An antibody Fv against the protease HycI

The target is hydrogenase 3 maturation endopeptidase HycI from Euryarchaeota, a protease that trims a hydrogenase subunit during its maturation. Every structure and every verdict on binding below is computed, not measured.

The site combines two helical stretches, E41 to R49 and H92 to F96, with the loops around C36 to V39 and G84 to P89. It offers greasy patches (L34, F43, I46, L88, F96), a basic pair (R48, R49) and exposed polar groups near N42.

Target sequence: MVDMVLGIGNTLNGDDGVGCYVARHLEKTGWISLDCGTVPENFTGIVRRERPDLLVLVDAADMHLPPGEYRIIPGNLIEEVGTGTHALPLSHLIDFLAPVAGEILFIGIQPGSLGTGDPLSGKVKRSGDEVIRIIGERRLDSIRVLETGKDMD

The binder is an antibody Fv, numbered sequentially along each chain. In the starting model, the heavy chain covers L88 and F96, while the light chain lies over N42, F43 and R48.

Starting design: VH: EVQLVESGGGLVKPGGSLRLSCAASGFTFSPIYMNWVRQAPGKGLEWVGRIIPKTDGYPTDYAAPVKGRFTISRDDSKNTLYLQMNSLKSEDTAVYYCTTDVLDYEVGALVTYWGQGTLVTVSS VL: QSVLTQPPSVSGAPGQRVTISCTGSSSINLRIINVYWYQQLPGTAPKLIIYGNGDRASGVPDRFSASKSGPSASLAITGLQAEDEADYYCQSVDKSLNGAMVFGTGTKVTVL

Folding the sequences together gives this model.
């Protein structure tokens, strides 16, 4: 089974780098894991070549949750969350990749600190470590799905 | 059809200024990036800079040789990309192209469209 | 500033095969990132011939093909014809520079 992770974000902007952090720490887990930075649209060639059964996107997302919270973001909510410093709406990237991937999941991690030059905050780094374990152990069904009414308290 | 038309090139003395324009038309979907690329006579292609067309801070990035001297901007009401070039040097002599990157769902690829170019000559 | 390295020239007789290599610096892994190929005829703007996913652009003959091997990308032209005489550039992006375009040094193809 060929499964892929695209880590997306800007490592120069604090917690906006968490997707990249997750991707970099999935080596030797049986996943093809790519740190895409802010240009995931430039990694479409390898995704088309590998034709993954499961494609996981990981990015910081403003879900209006406490920092470090993470959710699977369903397709109908992708345009409702704020994503970081990349120009391409992730809904467009997902639609573009849908013909070549079996299943696509988007994991959003709520950022706390986005300052230029800031490292990952402690809470977001711990959440990234949890997401790394969940992906590596193939327990993605254990991640809560974002729900507008319940998660926005 | 996507069309990009550059204008504003010409002869200018070292230390002078020039403003290039790129009129864009024919898009059926939003471009992701808008770039300036230049080519000195008999030389290869060199990226100059880009602007991301998202609102809120329209970030720009520049190649090192032009940073601080060149400014990229856009006017959405005119569908026009601009390159303001200040403190021009002889090594800025080149044909300047504007380019636009779009995610083309029918093709299944990121596609870059090019204008015809406009010549800038910096000479005393 | 990053650059992709290409041979300055290649040549072949009509009907022959030529290849053009494109090699990234240590900061650009061409094995995993999209690589585009352009043809530039004298006095004209570059024309995209190979998309970043390796497919030919519309109207580009079957004799043009692209491949990747290790850290390098290659463009092959089989059945070389006089109209193929042009400059050819590979292009990618530099992730470390927020996705800045990076061009190859260019290869002049001469048809003997």
């Amino acid at each position: 089974m060929v499964d892929m992770v695209l880590g997306i974000g800007n490592t120069l902007n604090g917690d906006d780098g968490v997707g990249c952090y997750v991707a970099r720490h999935l080596e030797k887990t049986g996943w093809i894991s790519l740190d895409c930075g802010t240009v995931p649209e430039n990694f479409t060639g390898i995704v088309r070549r590998e034709r993954p059964d499961l494609l996981v996107l990981v990015d910081a997302a403003d879900m209006h949750l406490p920092p470090g919270e993470y959710r699977i973001i369903p397709g109908n909510l992708i345009e409702e969350v704020g994503t970081g410093t990349h120009a391409l709406p992730l809904s467009h990237l997902i639609d573009f990749l849908a013909p070549v991937a079996g299943e696509i999941l988007f994991i959003g991690i709520q950022p706390g600190s986005l300052g230029t030059g800031d490292p990952l905050s402690g809470k977001v780094k711990r959440s990234g470590d949890e997401v790394i374990r969940i992906i590596g152990e193939r327990r993605l069904d254990s991640i809560r799905v974002l729900e507008t009414g319940k998660d926005m308290d | 059809e996507v069309q990009l038309v550059e204008s504003g090139g010409g002869l200018v003395k070292p230390g002078g200024s020039l403003r290039l324009s790129c009129a864009a038309s024919g898009f059926t979907f939003s471009p992701i990036y808008m770039n300036w690329v230049r080519q000195a006579p008999g030389k290869g292609l060199e990226w100059v800079g880009r602007i991301i067309p998202k609102t809120d801070g329209y970030p720009t990035d520049y190649a090192a040789p032009v940073k601080g001297r060149f400014t990229i901007s856009r006017d959405d009401s005119k569908n026009t990309l601009y390159l303001q070039m200040n403190s021009l040097k002889s090594e800025d002599t080149a044909v300047y192209y504007c380019t636009t990157d779009v995610l083309d769902y029918e093709v299944g690829a990121l596609v870059t469209y090019w204008g015809q170019g406009t010549l800038v000559t910096v000479s005393s | 500033q990053s650059v992709l390295t290409q041979p300055p020239s290649v040549s072949g007789a009509p009907g022959q095969r030529v290849t053009i290599s494109c090699t990234g610096s240590s900061s650009i892994n061409l094995r995993i990132i999209n690589v585009y190929w352009y043809q530039q005829l004298p006095g004209t703007a570059p024309k995209l011939i190979i998309y970043g996913n390796g497919d030919r652009a519309s109207g580009v003959p079957d004799r043009f093909s692209a491949s990747k091997s290790g850290p390098s990308a290659s463009l092959a032209i089989t059945g070389l014809q006089a109209e193929d005489e042009a400059d050819y550039y590979c292009q990618s992006v530099d992730k470390s520079l927020n996705g800045a375009m990076v061009f190859g040094t260019g290869t002049k193809v001469t048809v003997l």

Each design below is a set of mutations made on the incumbent, the best design so far. Only a design predicted to be better replaces it.

1. Problem. Light N53 sits in CDR-L2, near the target's basic pair. Does the light N53D variant hold on to the target more tightly?
Solution. Seemingly yes, by prediction, and it becomes the incumbent. N53 packs on target R48; D53 packs on G45 instead. The contacts explain little, but an acid plausibly suits a neighbourhood containing R48 and R49.

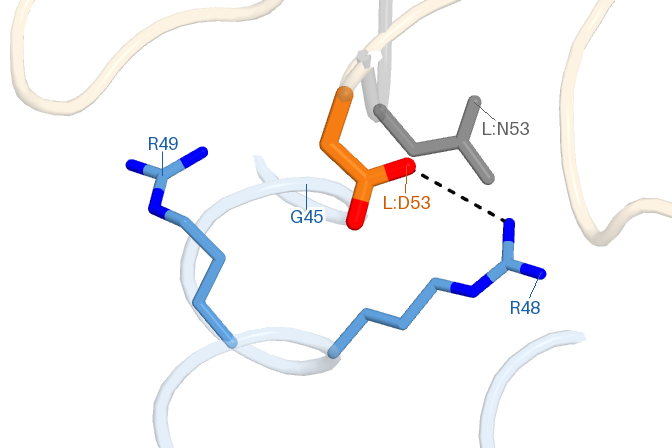
Light N53D with target G45, R48 and R49; the old side chain is gray, the new one orange and the target's residues blue. Dashes in these pictures mark polar contacts in a single prediction; only those that persist from model to model count as bonds in the text.

2. Problem. Can heavy I52W/heavy G108S/light V93I, in CDR-H2, CDR-H3 and CDR-L3, be regarded as beneficial for engagement of the target?
Solution. No, it is predicted to be detrimental, and the incumbent stays. I52 packs on target A87, whereas W52 spreads over T38, T85 and H86. S108 gains packing on F96, and I93 stays on N42. Elsewhere, heavy Y33 loses E41, heavy L103 loses H92 and light I33 loses N42. The bulky tryptophan may disturb its neighbours, but the three mutations cannot be separated.

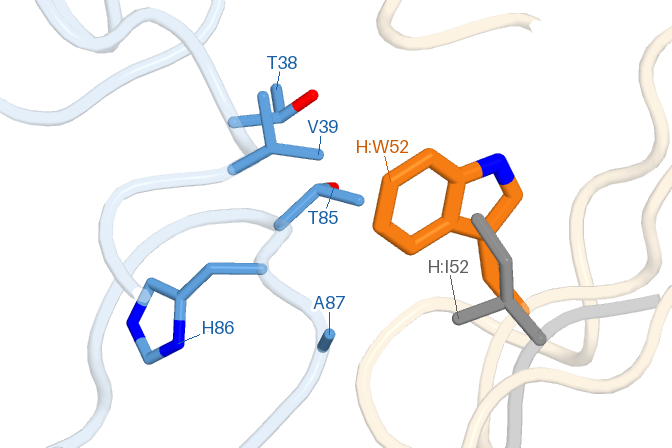
Heavy I52W with target T38, V39, T85, H86 and A87.

3. Problem. Would swapping the incumbent for the heavy P53F/heavy Y105N/light I32V variant improve the predicted hit? The positions lie in CDR-H2, CDR-H3 and CDR-L1.
Solution. No, it is modelled as a lateral change, so the incumbent stays. Residue 53 has no steady target contact as proline or phenylalanine. Y105 packs on target D95 and F96, while N105 only grazes F96. V32 keeps the contacts of I32 with L34, F43 and I46, probably because both side chains are greasy.

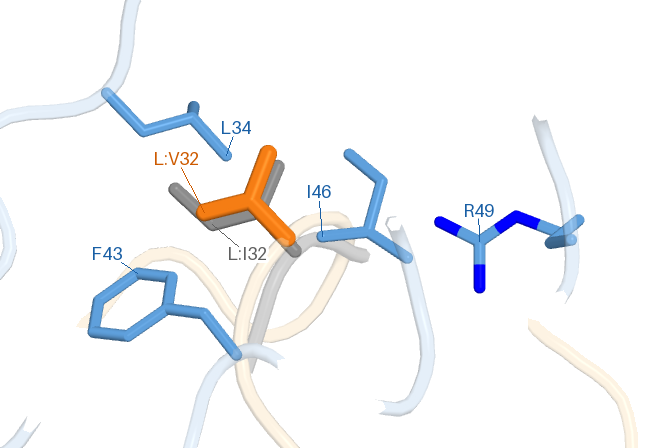
Light I32V with target L34, F43, I46 and R49.

4. Problem. Report the expected binding outcome of heavy G108Q/light I32F/light K95V, in CDR-H3, CDR-L1 and CDR-L3, relative to the incumbent.
Solution. Likely improved, and all three mutations are carried forward. G108 hardly meets the target. Q108 packs on R48, F96 and V100, its side chain hydrogen-bonds to the backbone of F96, and its own backbone bonds to R48. F32 keeps the contacts of I32 with L34, F43 and I46. K95 gives up a salt bridge and a hydrogen bond to D35, along with packing on C36; V95 packs on F43 instead. The larger side chain at 108 may help by adding contact surface, but no single mutation can claim the credit.

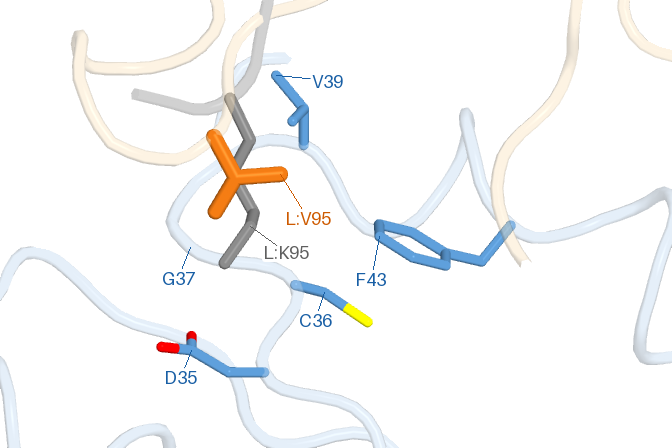
Light K95V with target D35, C36, G37, V39 and F43.

5. Problem. Does the light I33W/light N34G/light N98L variant, changed in CDR-L1 and CDR-L3, hold on to the target more tightly?
Solution. Seemingly not; its predicted grip loosens drastically, and the incumbent stays. In the incumbent, I33 packs on target N42 and F43, and N98 hydrogen-bonds to T38. The side chain of N34 bonds to T44 and to the backbone of E41, N42 and G45, while its backbone pairs with that of N42. The variant has no reliable predicted placement, so its new contacts cannot be read. Glycine and leucine lack polar side chains, which probably costs hydrogen bonds at 34 and 98.

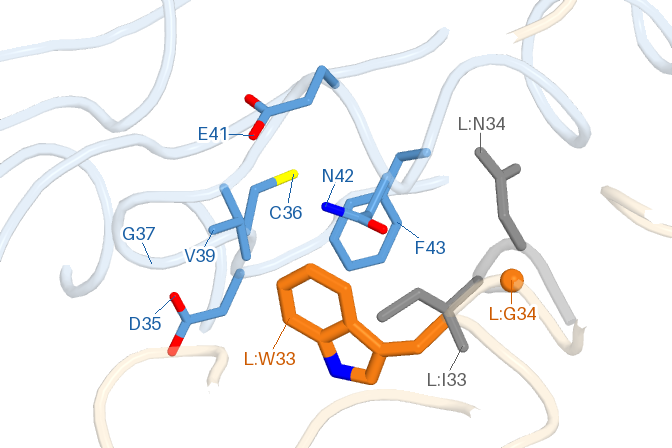
Light N34G and I33W, laid onto the earlier design's pose, with target D35, C36, G37, V39, E41, N42 and F43.

6. Problem. Light R31, in CDR-L1, lies beside a target arginine. Can light R31N be regarded as beneficial for engagement of the target?
Solution. No, it is predicted to be inconsequential, and the incumbent stays. R31 only grazes target R49, while N31 hydrogen-bonds to it through both backbone and side chain. Against that, light K68 comes near R49 with like charge, and light N34 loses its bond to the backbone of N42. These shifts may offset one another.

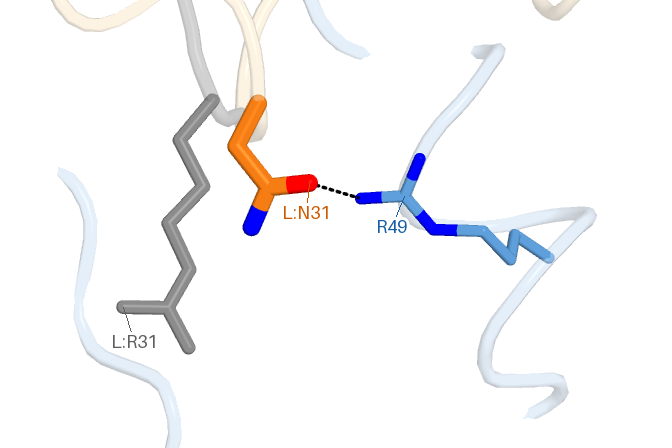
Light R31N with target R49.

7. Problem. Would swapping the incumbent for the heavy L103E/light F32M/light D55N variant improve the predicted hit? The positions are in CDR-H3, CDR-L1 and CDR-L2.
Solution. No, it is computed to be a severe setback, and the incumbent stays. L103 packs on target L88 and F96, F32 on L34, F43 and I46, and D55 forms a salt bridge with R48. The variant's placement is too uncertain to show what replaces these. A charged glutamate probably suits the greasy L88 and F96 poorly, though the other two mutations may share the blame.

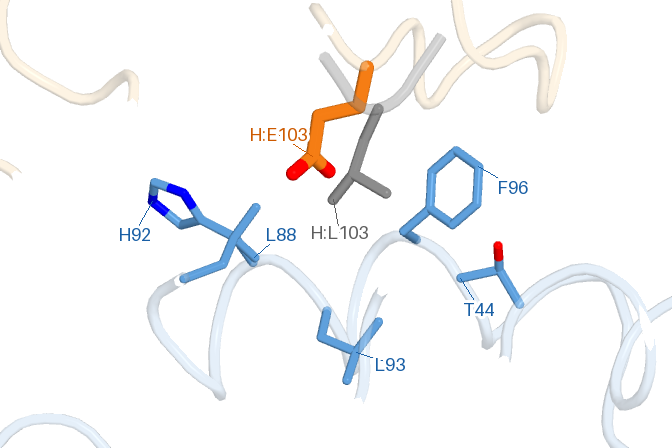
Heavy L103E, laid onto the earlier design's pose, with target T44, L88, H92, L93 and F96.

8. Problem. Report the expected binding outcome of heavy Y105H, in CDR-H3, relative to the incumbent.
Solution. Likely comparable, so the incumbent stays. Y105 packs on target F96, and so does H105. Both side chains are aromatic, which may be why the contact survives, but the neutral result of design 3, with asparagine here, hints that the position is undemanding anyway.

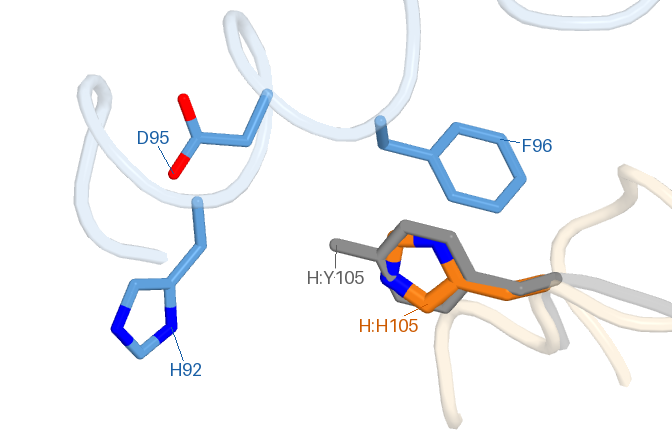
Heavy Y105H with target H92, D95 and F96.

9. Problem. Does the heavy P31N variant, changed in CDR-H1, hold on to the target more tightly?
Solution. Seemingly not; its predicted grip stays similar, and the incumbent remains. P31 packs on target H92, whereas N31 makes only glancing contact with L88, P89 and H92. The proline's packing therefore seems to carry little weight.

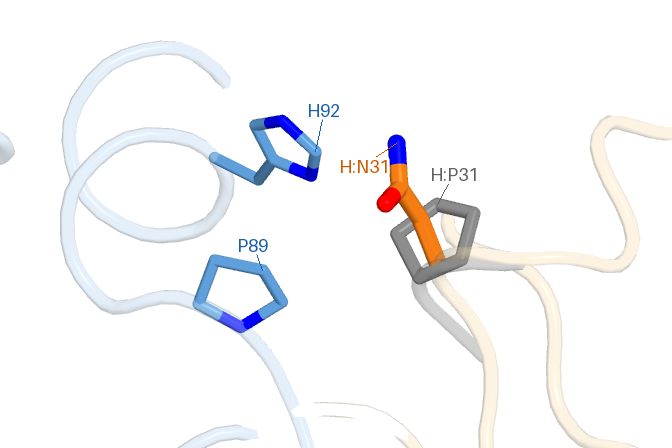
Heavy P31N with target P89 and H92.

10. Problem. Can heavy Q108L/light F32Y/light V93Y, in CDR-H3, CDR-L1 and CDR-L3, be regarded as beneficial for engagement of the target?
Solution. No, it is predicted to be inconsequential, and the incumbent stays. L108 keeps packing on target F96 and V100 but loses R48 and the side-chain bond to the backbone of F96; its backbone now bonds to T44. Y32 keeps L34, F43 and I46, and Y93 adds V39 to N42. Light Y36 gains a hydrogen bond to N42, while light N34 loses its bonds to the backbone of E41 and N42. Gains and losses may roughly cancel.

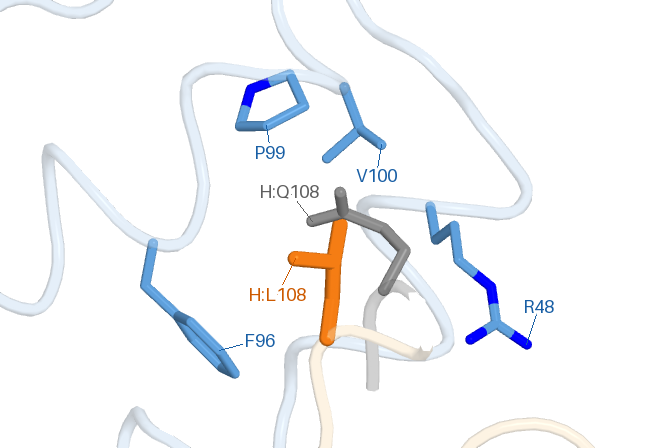
Heavy Q108L with target R48, F96, P99 and V100.

11. Problem. Would swapping the incumbent for the heavy Q108F/light N34D/light V95T variant improve the predicted hit? The positions are in CDR-H3, CDR-L1 and CDR-L3.
Solution. No, it is modelled as a setback, and the incumbent stays. F108 keeps its backbone bond to target R48 but packs on P99 instead of R48, F96 and V100. D34 keeps its backbone pairing with N42 and its side-chain bond to the backbone of G45, but loses those to T44 and the backbone of E41 and N42. T95 stays on F43. A charged aspartate may replace the neutral asparagine poorly, though the phenylalanine could matter as much.

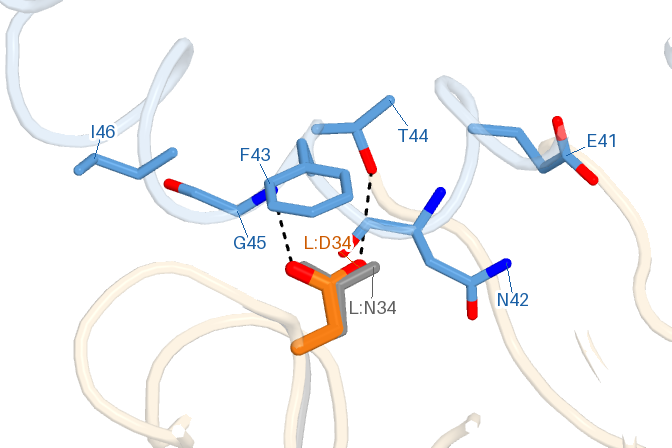
Light N34D with target E41, N42, F43, T44, G45 and I46.

12. Problem. Report the expected binding outcome of heavy Y105I/light F32N/light D53H, in CDR-H3, CDR-L1 and CDR-L2, relative to the incumbent.
Solution. Likely impaired, and heavily; the incumbent stays. The binder is modelled in a different pose. F32 leaves target L34, F43 and I46, and N32 bonds to the backbone of M1. D53 gives up its salt bridge with R49, and H53 bonds to the backbone of R51. I105 touches nothing steadily. Polar asparagine is probably a poor match for the greasy pocket that F32 fills, but the cause is not isolated.

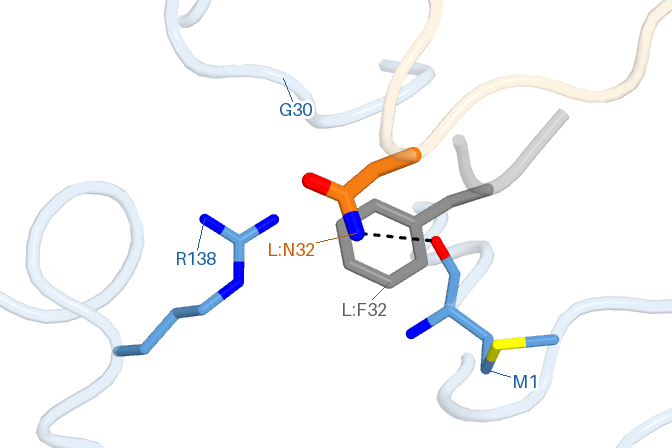
Light F32N, with the old binder laid onto the new pose, and target M1, G30 and R138.

13. Problem. Does the heavy L103Y/light I33R/light N98D variant, changed in CDR-H3, CDR-L1 and CDR-L3, hold on to the target more tightly?
Solution. Seemingly not; its predicted grip loosens greatly, and the incumbent stays. Y103 merely brushes target H92 and F96, where L103 packs on L88 and F96. R33 keeps F43 but loses N42. D98 bonds to T38 through its backbone rather than its side chain. Heavy Q108 also loses R48. A charged arginine probably suits F43 less well than isoleucine, but the mutations arrive together.

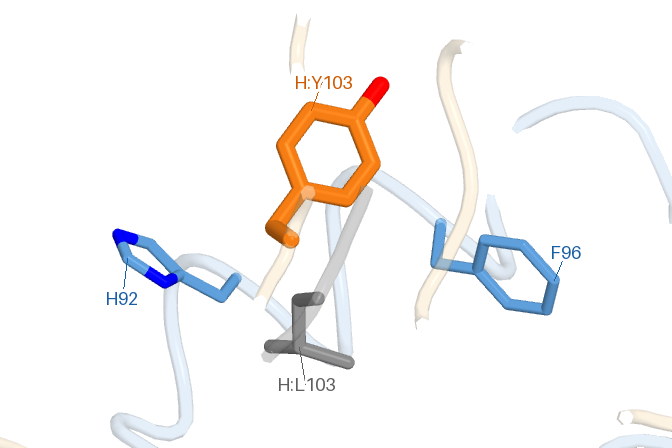
Heavy L103Y, with the old binder laid onto the new pose, and target H92 and F96.

14. Problem. Light Y36 lies in CDR-L1, without steady target contact. Can light Y36F be regarded as beneficial for engagement of the target?
Solution. No, it is predicted to be inconsequential, and the incumbent stays. F36 just grazes target N42, while light N34 loses its bond to the backbone of N42. The tyrosine's hydroxyl seems dispensable.

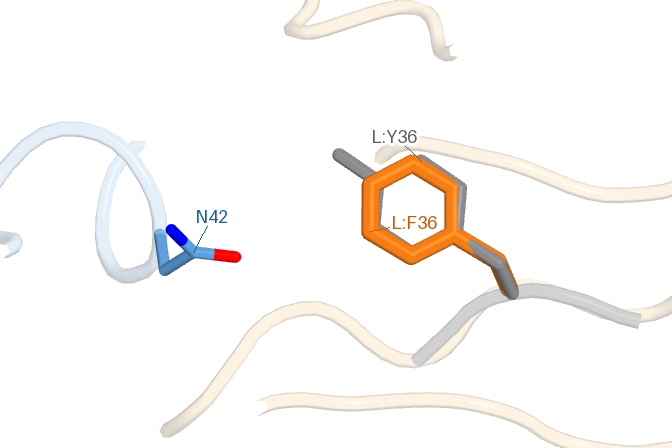
Light Y36F with target N42.

15. Problem. Would swapping the incumbent for the heavy P31S/heavy L110D/light I33F variant improve the predicted hit? The positions are in CDR-H1, CDR-H3 and CDR-L1.
Solution. No, it is computed to be a large setback, and the incumbent stays. L110 packs on target E41, while D110 hydrogen-bonds to T44. S31 trades H92 for light touches on A87 and P89, and F33 keeps F43 but loses N42. Heavy V107 loses its backbone bond to R48. Placing an aspartate near acidic E41 may be unfavorable, though nothing isolates it.

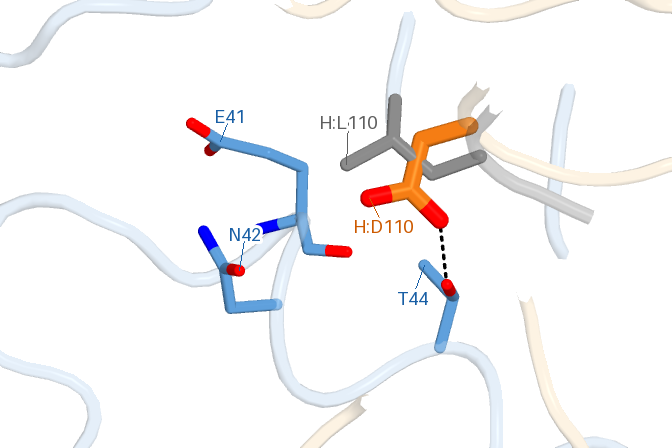
Heavy L110D with target E41, N42 and T44.

16. Problem. Report the expected binding outcome of heavy Y58S/heavy Y105E/heavy Q108L, in CDR-H2 and CDR-H3, relative to the incumbent.
Solution. Likely comparable, so the incumbent stays. Residue 58 lacks steady target contact either way, and E105 still packs on target F96. L108 keeps R48, F96 and V100, and its backbone bonds to T44 rather than R48. Light N34 loses its bonds to the backbone of E41 and N42. The packing kept at 108 may help to preserve the grip.

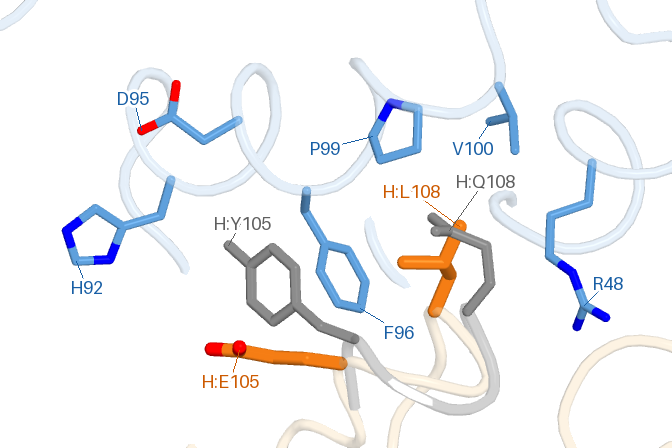
Heavy Q108L and Y105E with target R48, H92, D95, F96, P99 and V100.

17. Problem. Does the heavy L110D/light D53A/light V95L variant, changed in CDR-H3, CDR-L2 and CDR-L3, hold on to the target more tightly?
Solution. Seemingly not; its predicted grip loosens drastically, and the incumbent stays. The pose changes: D110 has no steady contact, A53 packs on target R144 and L95 on P74. Uncharged alanine cannot form the salt bridge that D53 makes with R49, a likely part of the loss, but not a proven one.

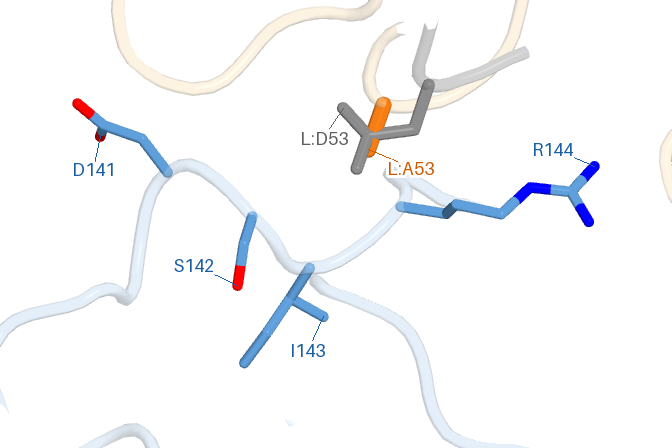
Light D53A, with the old binder laid onto the new pose, and target D141, S142, I143 and R144.

The overall best is design 4, which carries light N53D from design 1 plus heavy G108Q, light I32F and light K95V. It is predicted to bind far better than the start.

Final design: VH: EVQLVESGGGLVKPGGSLRLSCAASGFTFSPIYMNWVRQAPGKGLEWVGRIIPKTDGYPTDYAAPVKGRFTISRDDSKNTLYLQMNSLKSEDTAVYYCTTDVLDYEVQALVTYWGQGTLVTVSS VL: QSVLTQPPSVSGAPGQRVTISCTGSSSINLRFINVYWYQQLPGTAPKLIIYGDGDRASGVPDRFSASKSGPSASLAITGLQAEDEADYYCQSVDVSLNGAMVFGTGTKVTVL

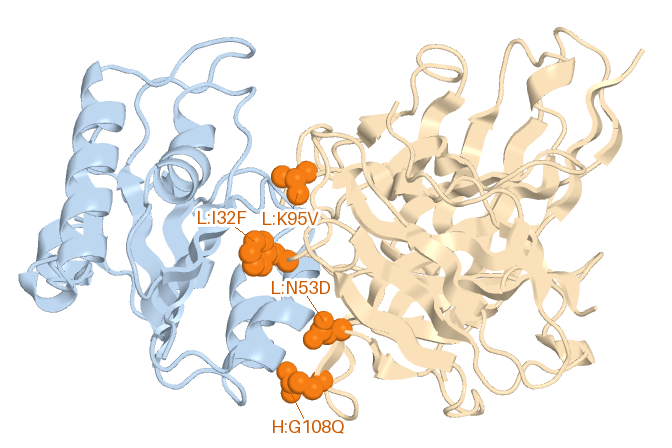
The whole final complex, target pale blue and binder pale orange, with the side chains that differ from the start as orange spheres.

What this target wants from a binder

The predictions favor a light chain with a greasy residue at 32 against target L34, F43 and I46: isoleucine, valine, phenylalanine and tyrosine all keep that contact. Next to it, they favor isoleucine at 33 and asparagine at 34, whose hydrogen bonds run along E41 to G45. Acids at light 53 and 55 suit R49 and R48, and asparagine at light 98 suits T38. Only N53D was tested alone among these positions, so the others rest on grouped mutations.

On the heavy chain, the predictions favor leucine at 103 against L88 and F96, and leucine at 110 near E41. At 108, glutamine or leucine appears to serve; serine and phenylalanine occur only in weaker groups. Heavy 105 and 31 and light 31 and 36 look permissive, each tolerating a single mutation.

What to avoid, with the same caution about grouped mutations, is charge at heavy 103 or 110 or at light 33, a polar residue at light 32, and the loss of the asparagine at light 34 or of the acid at light 53.